# Designing a minibinder against a Methylophaga LprI family protein

The target was a lysozyme inhibitor LprI family protein from Methylophaga.

Target sequence: MRKTVLVMMGMGLISSIAHAESETHPCQSASDEKSMYDCLQQELKQAETKLSDVYDRLETRYKEDASELMDNPSQADYLAKAQDAWHQYRQTSCDFETYESRTGTGFGSIYTACLLEKTQQRTNYLQWFVDNP

Starting binder: MARRRRITTTNPYVLALEAYRIRREFGHRLPPEERALLSERWRRFARLNDGDSPEEIAAAAEALLEILNRIIEEYGRR

Every structure and outcome here was predicted by computer rather than measured.

## Round 1: V14->D

V14, in the binder's first helix, rested against target M36. Once V14->D was introduced, the design became a weaker binder in the prediction, and the starting design remained the running best. The variant could not be placed reliably on the target, probably because a carboxylate is costly to bury beside a nonpolar methionine.

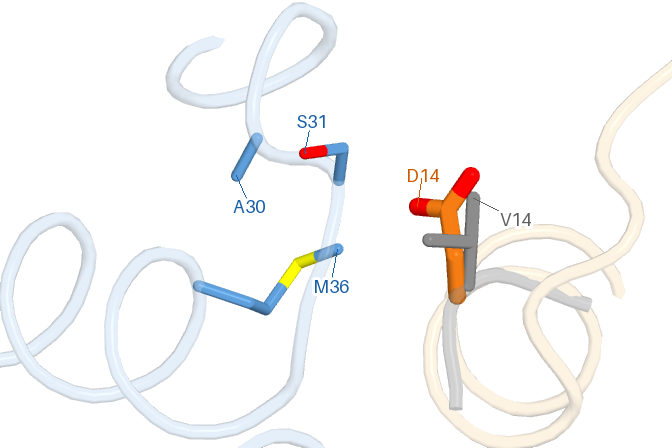
V14->D on the earlier pose near target A30, S31 and M36, with the old side chain gray, the new one orange and target residues blue. Here and below, any dashes link polar atoms that lie close in one sampled model; only those that persist from model to model count as bonds in the text.

## Round 2: A2->N

A2, in the binder's N-terminal loop, had no lasting contact with the target. Against the running best, A2->N was predicted to leave binding about the same, and it was not kept. Despite small contact changes along helix 1, the asparagine found no partner either, which may explain the indifference.

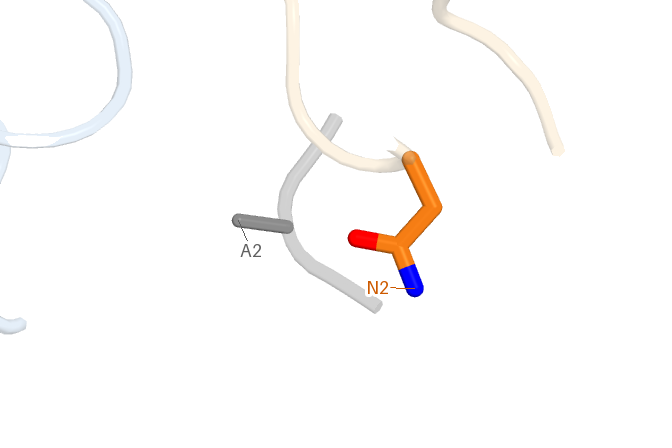
A2->N, with the old binder laid onto the new pose.

## Round 3: N49->H

Binder loop residue N49 hydrogen-bonded to the backbone of target T103 and lay against G104. When N49->H was introduced, predicted binding held roughly steady, so asparagine stayed. The histidine leaned on target T105 in a shifted pose, and the new packing may have offset the lost hydrogen bond.

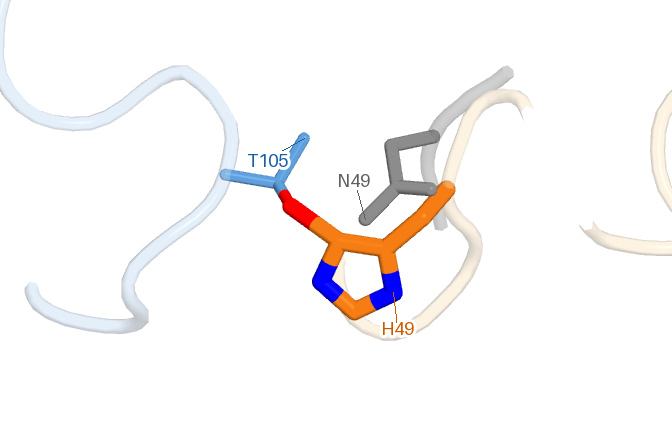
N49->H in the new pose, beside target T105.

## Round 4: P12->L + Y20->R + N49->D

In helix 1, P12 had no stable contact, while Y20 hydrogen-bonded to target E97 and packed against E97, T98 and I110. Binder N49 met target T103 and G104. Together the mutations seemed to diminish predicted affinity and were dropped. No dependable pose emerged. Losing the tyrosine's broad ring packing is a plausible cause, though no mutation was isolated.

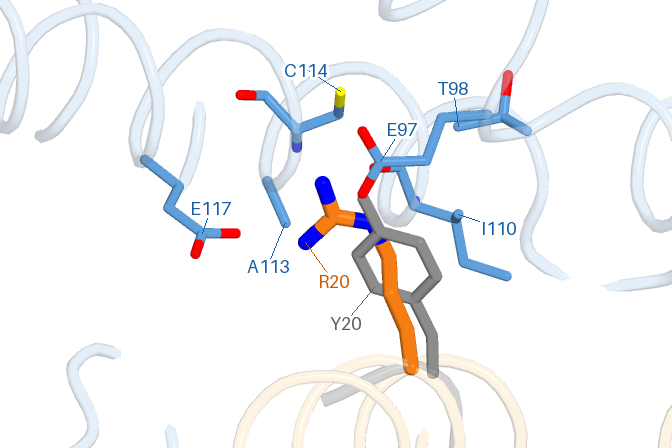
Y20->R on the earlier pose, near target E97, T98, I110 and E117.

## Round 5: R4->K + P12->S + R24->M

Binder R4, in the N-terminal loop, hydrogen-bonded to target H25, and binder P12 lacked a regular partner. R24, in helix 1, formed salt bridges with target E97 and E117, close to the like-charged K118. With these mutations in, the modelled binder became weaker, and they were discarded. Its placement was uncertain. Methionine cannot form salt bridges, which may have mattered, but the other changes could share the blame.

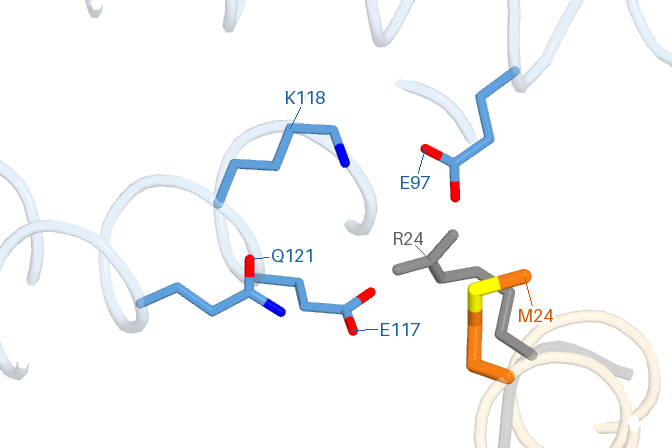
R24->M on the earlier pose, near target E97, E117 and K118.

## Round 6: A16->I

A16, in helix 1, only grazed target T105 and I110. A16->I was predicted to leave the binder about level with the running best and was not adopted. Isoleucine packed against target I110, but the pose moved and binder Y13 traded target T105 and G106 for S31 and D32. Gains and losses perhaps cancelled.

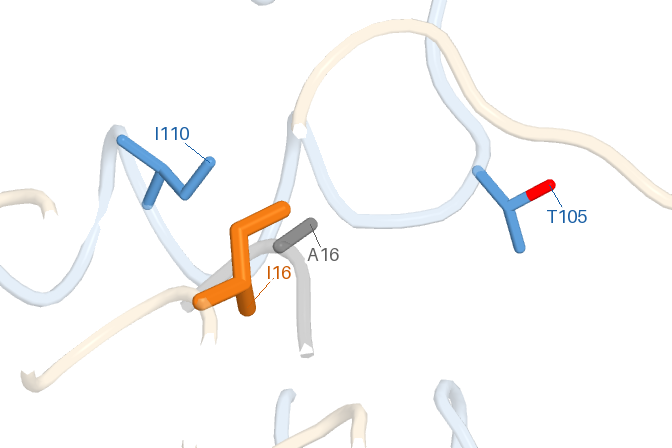
A16->I beside target T105 and I110.

## Round 7: R21->L

R21, in helix 1, brushed target P26, L40 and A113. When R21->L was introduced, predicted binding improved, making this the running best. The pose shifted, and leucine had no persistent contact here, although later models set it against target H25. The contacts do not explain the gain, but removing a charge from nonpolar surroundings may have helped.

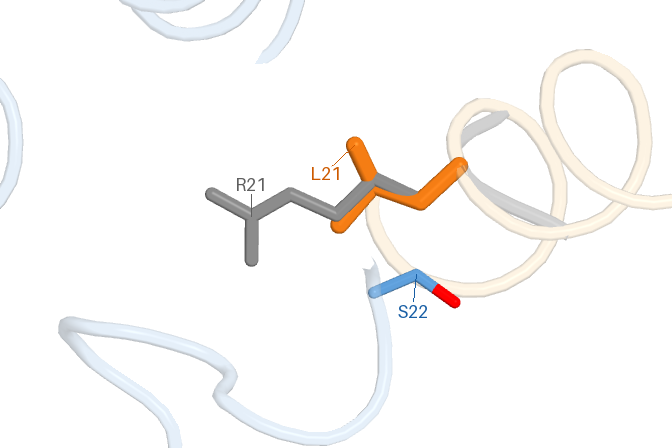
R21->L in the new pose, near target S22.

## Round 8: Y13->F + R47->P + R70->E

Y13, in helix 1, packed against target E33, T105 and G106. Binder loop residue R47 hydrogen-bonded through its backbone to target T103, and R70, in helix 3, had no regular target partner. The combination seemed to enhance predicted affinity, and all three were carried forward.

In a shifted pose, phenylalanine still met target E33 and T105, and proline preserved the backbone bond. Proline restricts backbone motion and may have steadied the loop, but no single mutation can take the credit.

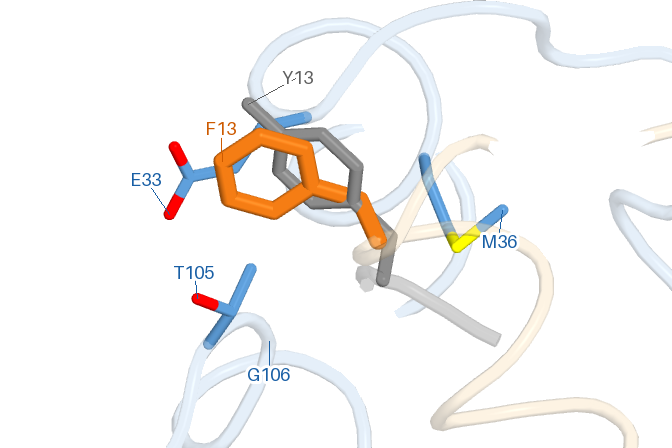
Y13->F among target E33, M36, T105 and G106.

## Round 9: M1->V + F13->L + A16->I

The binder's terminal M1 had no lasting contact. In helix 1, F13 lay on target E33 and T105, and binder A16 skimmed target T105 and I110. Once mutated, the design became a far weaker binder in the prediction and was rejected.

Leucine met target D32, E33 and T105, and isoleucine met target I110, but the pose moved and binder P12 lost a contact it had acquired with target T105. Since A16->I alone had been neutral on the starting design, suspicion falls on the lost aromatic ring, without proof.

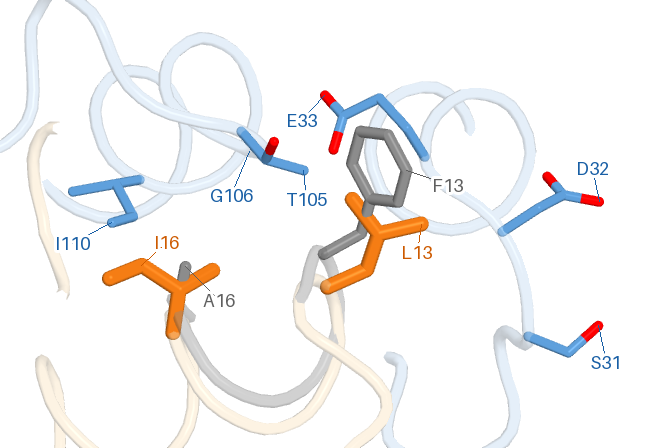
F13->L + A16->I near target D32, E33, T105 and I110.

## Round 10: R5->K

R5, in the binder's N-terminal loop, made glancing contact with target E23, T24 and Q28. Against the running best, R5->K was predicted to leave binding essentially unchanged, so arginine stayed. Lysine merely grazed target E21 and T24, consistent with a mild swap at the interface's edge.

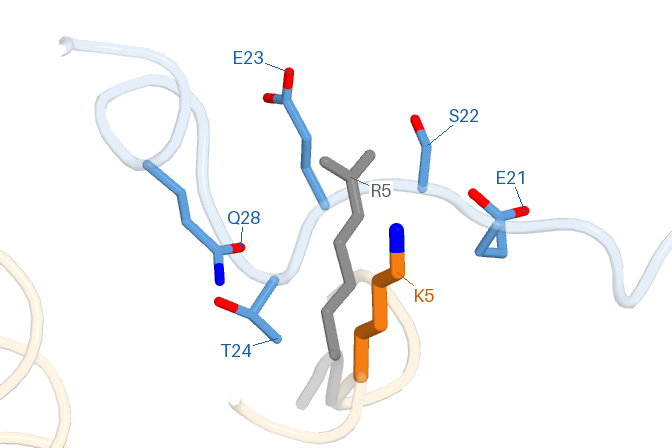
R5->K near target E21, E23, T24 and Q28.

## Round 11: P47->Y

The backbone of binder P47 hydrogen-bonded to target T103. When P47->Y was introduced into the running best, computed binding declined sharply, and proline was retained. The variant had no reliable pose. Since both arginine and proline had supported the bond, the bulky aromatic ring may have fitted poorly or altered the loop's shape.

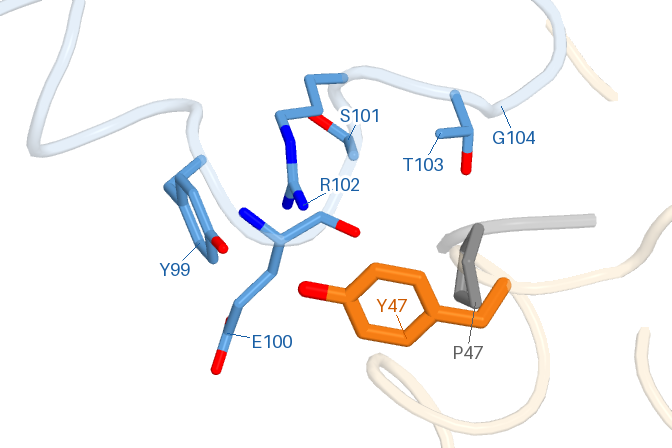
P47->Y on the earlier pose, beside target Y99 through G104.

## Round 12: F13->L + L21->F + R78->P

Binder F13 touched target E33 and T105, binder L21 rested on target H25, and the binder's last residue, R78, had no stable partner. These mutations seemed to diminish predicted affinity greatly and were dropped.

Leucine met target D32, E33 and M36 but not T105, and the new phenylalanine reached target H25 and A113. As the pose shifted, binder L17 lost target M36 and L40. This second setback involving F13->L hints that the ring mattered, although added bulk at position 21 could also have displaced the helix.

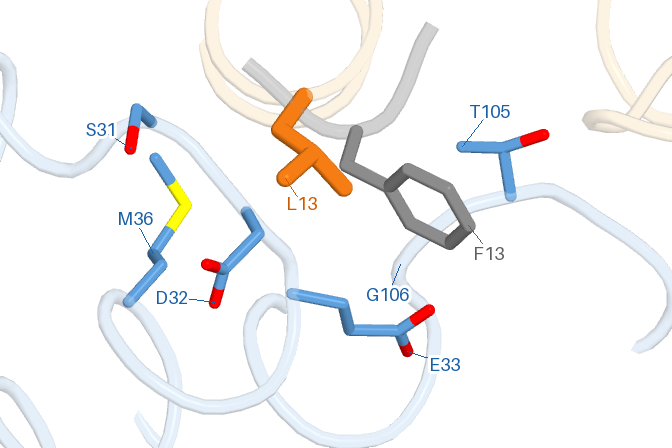
F13->L near target D32, E33, M36 and T105.

## Round 13: M1->W + A2->H + P47->Y

Binder M1 had no regular contact, binder A2 brushed target E21, and binder P47 made its backbone bond to target T103. With the three mutations introduced, the modelled binder became far weaker and was set aside. No trustworthy pose was found. P47->Y had done similar damage alone, so it probably sufficed here.

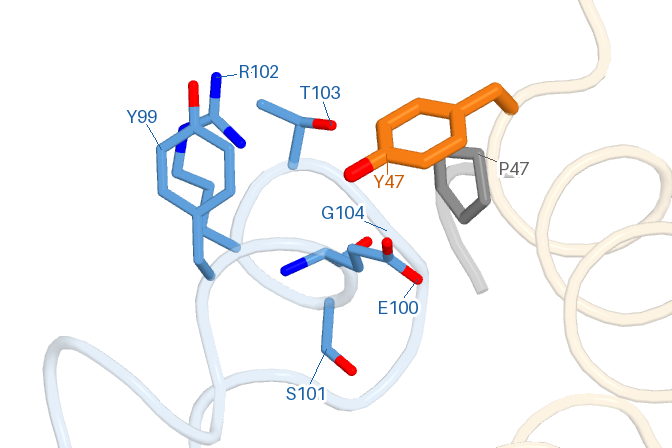
P47->Y beside target Y99 through G104.

## Round 14: R5->M

Binder R5 lightly touched target E23, T24 and Q28. R5->M was predicted to leave the binder on a par with the running best and was not kept. The pose shifted, and methionine made no lasting contact. Together with the lysine result, this suggests that the charge here contributed little.

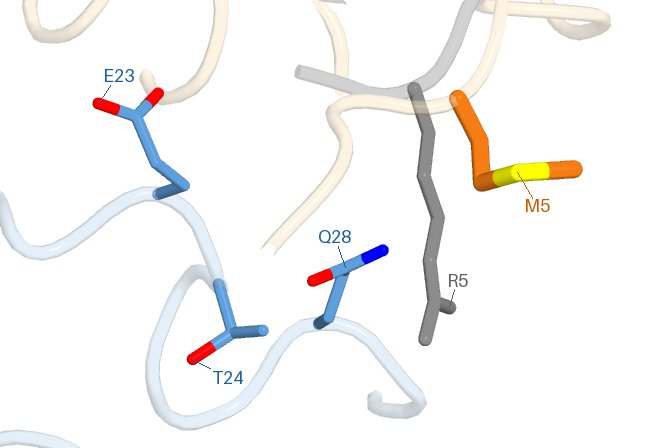
R5->M near target E23, T24 and Q28.

## Round 15: V14->T + L17->E + L21->R

Along helix 1, binder V14 touched target M36, binder L17 touched target M36 and L40, and binder L21 touched target H25. When all three were replaced, predicted binding fell steeply, and the running best stood. The variant could not be positioned with confidence. Polar and charged side chains probably suited this largely hydrophobic patch badly, though their separate effects are unknown.

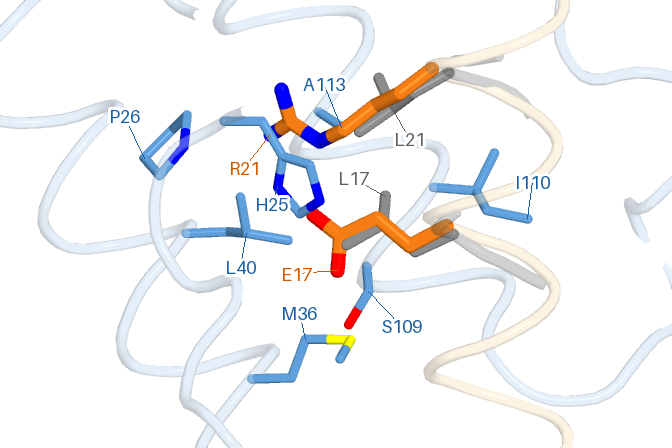
L17->E + L21->R on the earlier pose, near target H25, M36, L40 and I110.

## Round 16: L17->I

Binder L17 nestled against target M36 and L40. L17->I seemed to diminish computed affinity severely, so leucine stayed. No convincing pose remained. Isoleucine is just as large and nonpolar but branches nearer the backbone, suggesting that this site depended on side-chain shape as well as hydrophobicity.

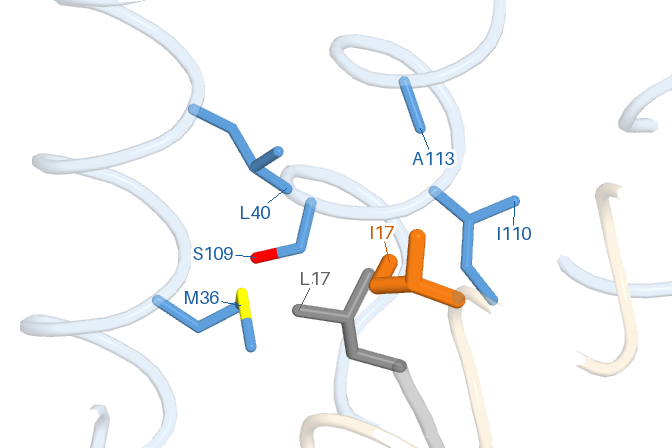
L17->I on the earlier pose, near target M36, L40 and I110.

## Round 17: W42->L

W42, in the binder's second helix, hydrogen-bonded to target E100 and lay against S101. Once W42->L was introduced, the design became a much weaker binder in the prediction and was discarded. Its pose was unresolved. Leucine lacks both the indole NH and the broad, flat ring, and either loss could be responsible.

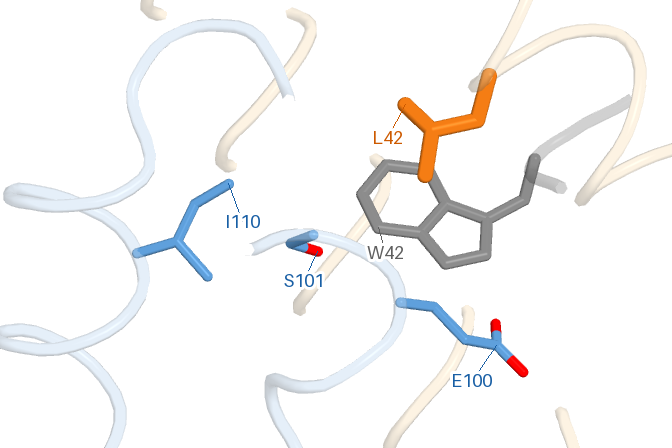
W42->L on the earlier pose, near target E100, S101 and I110.

## Round 18: S39->D

S39, in helix 2, made no consistent contact with the target. Against the running best, S39->D was predicted to give a better binder, and it was carried forward. Aspartate had no target partner either, but binder R24 moved its packing from target E97 to E117 and no longer sat near the positive K118. Reduced repulsion may have helped, though no direct contact explains the gain.

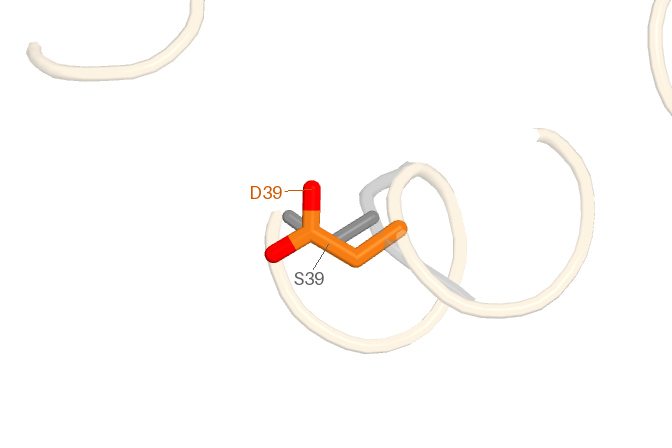
S39->D, with no target residue close enough to be drawn.

## Round 19: R78->Q

R78, at the binder's C-terminus, had no lasting target contact. When R78->Q was introduced, predicted binding held about steady, and the running best stayed as it was. Glutamine also found no partner, as expected for a position outside the interface.

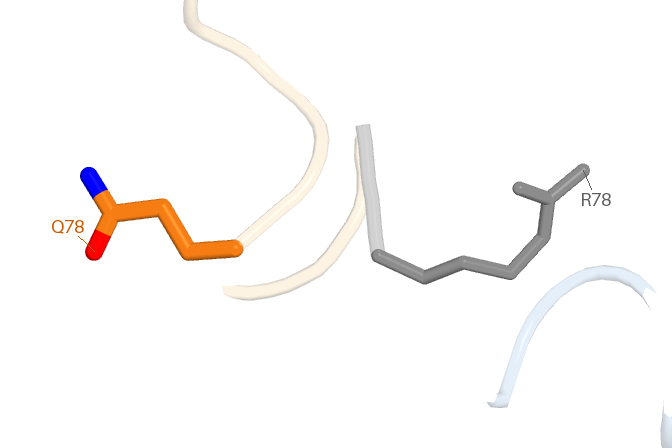
R78->Q, with the old binder laid onto the new pose.

## The final design and what the predictions favor

The overall best design came from round 18 and carried Y13->F + R21->L + S39->D + R47->P + R70->E. It was predicted to bind far better than the starting design, with a confidently modelled interface.

Final binder: MARRRRITTTNPFVLALEAYLIRREFGHRLPPEERALLDERWRRFAPLNDGDSPEEIAAAAEALLEILNEIIEEYGRR

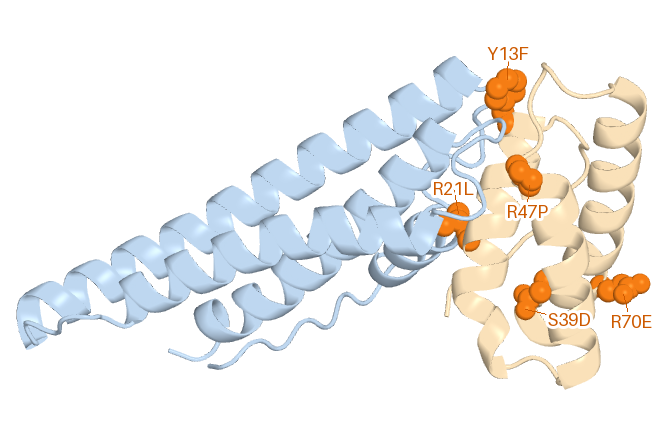
The final complex, with the target pale blue, the binder pale orange and side chains that differ from the start as orange spheres.

The predictions favor a largely nonpolar face on helix 1. That means leucine at binder position 17 against target M36, L40 and I110, leucine rather than arginine at 21 beside target H25, and probably an aromatic ring at 13 over target E33 and T105. Binder Y20, on target E97, T98 and I110, and binder R24, by target E117, also look worth keeping, although each was changed only in combination.

On helix 2, they favor tryptophan at 42, hydrogen-bonded to target E100, which also forms salt bridges with binder R23 and R43. The binder loop at 47 to 49 holds target T103 to T105 largely through backbone hydrogen bonds and accommodates proline at 47. Aspartate at binder position 39 appears to help indirectly.

In the binder, the predictions argue against aspartate at 14, isoleucine at 17, leucine at 42, tyrosine at 47 and making the nonpolar face polar. Single mutations near either end of the chain made little predicted difference.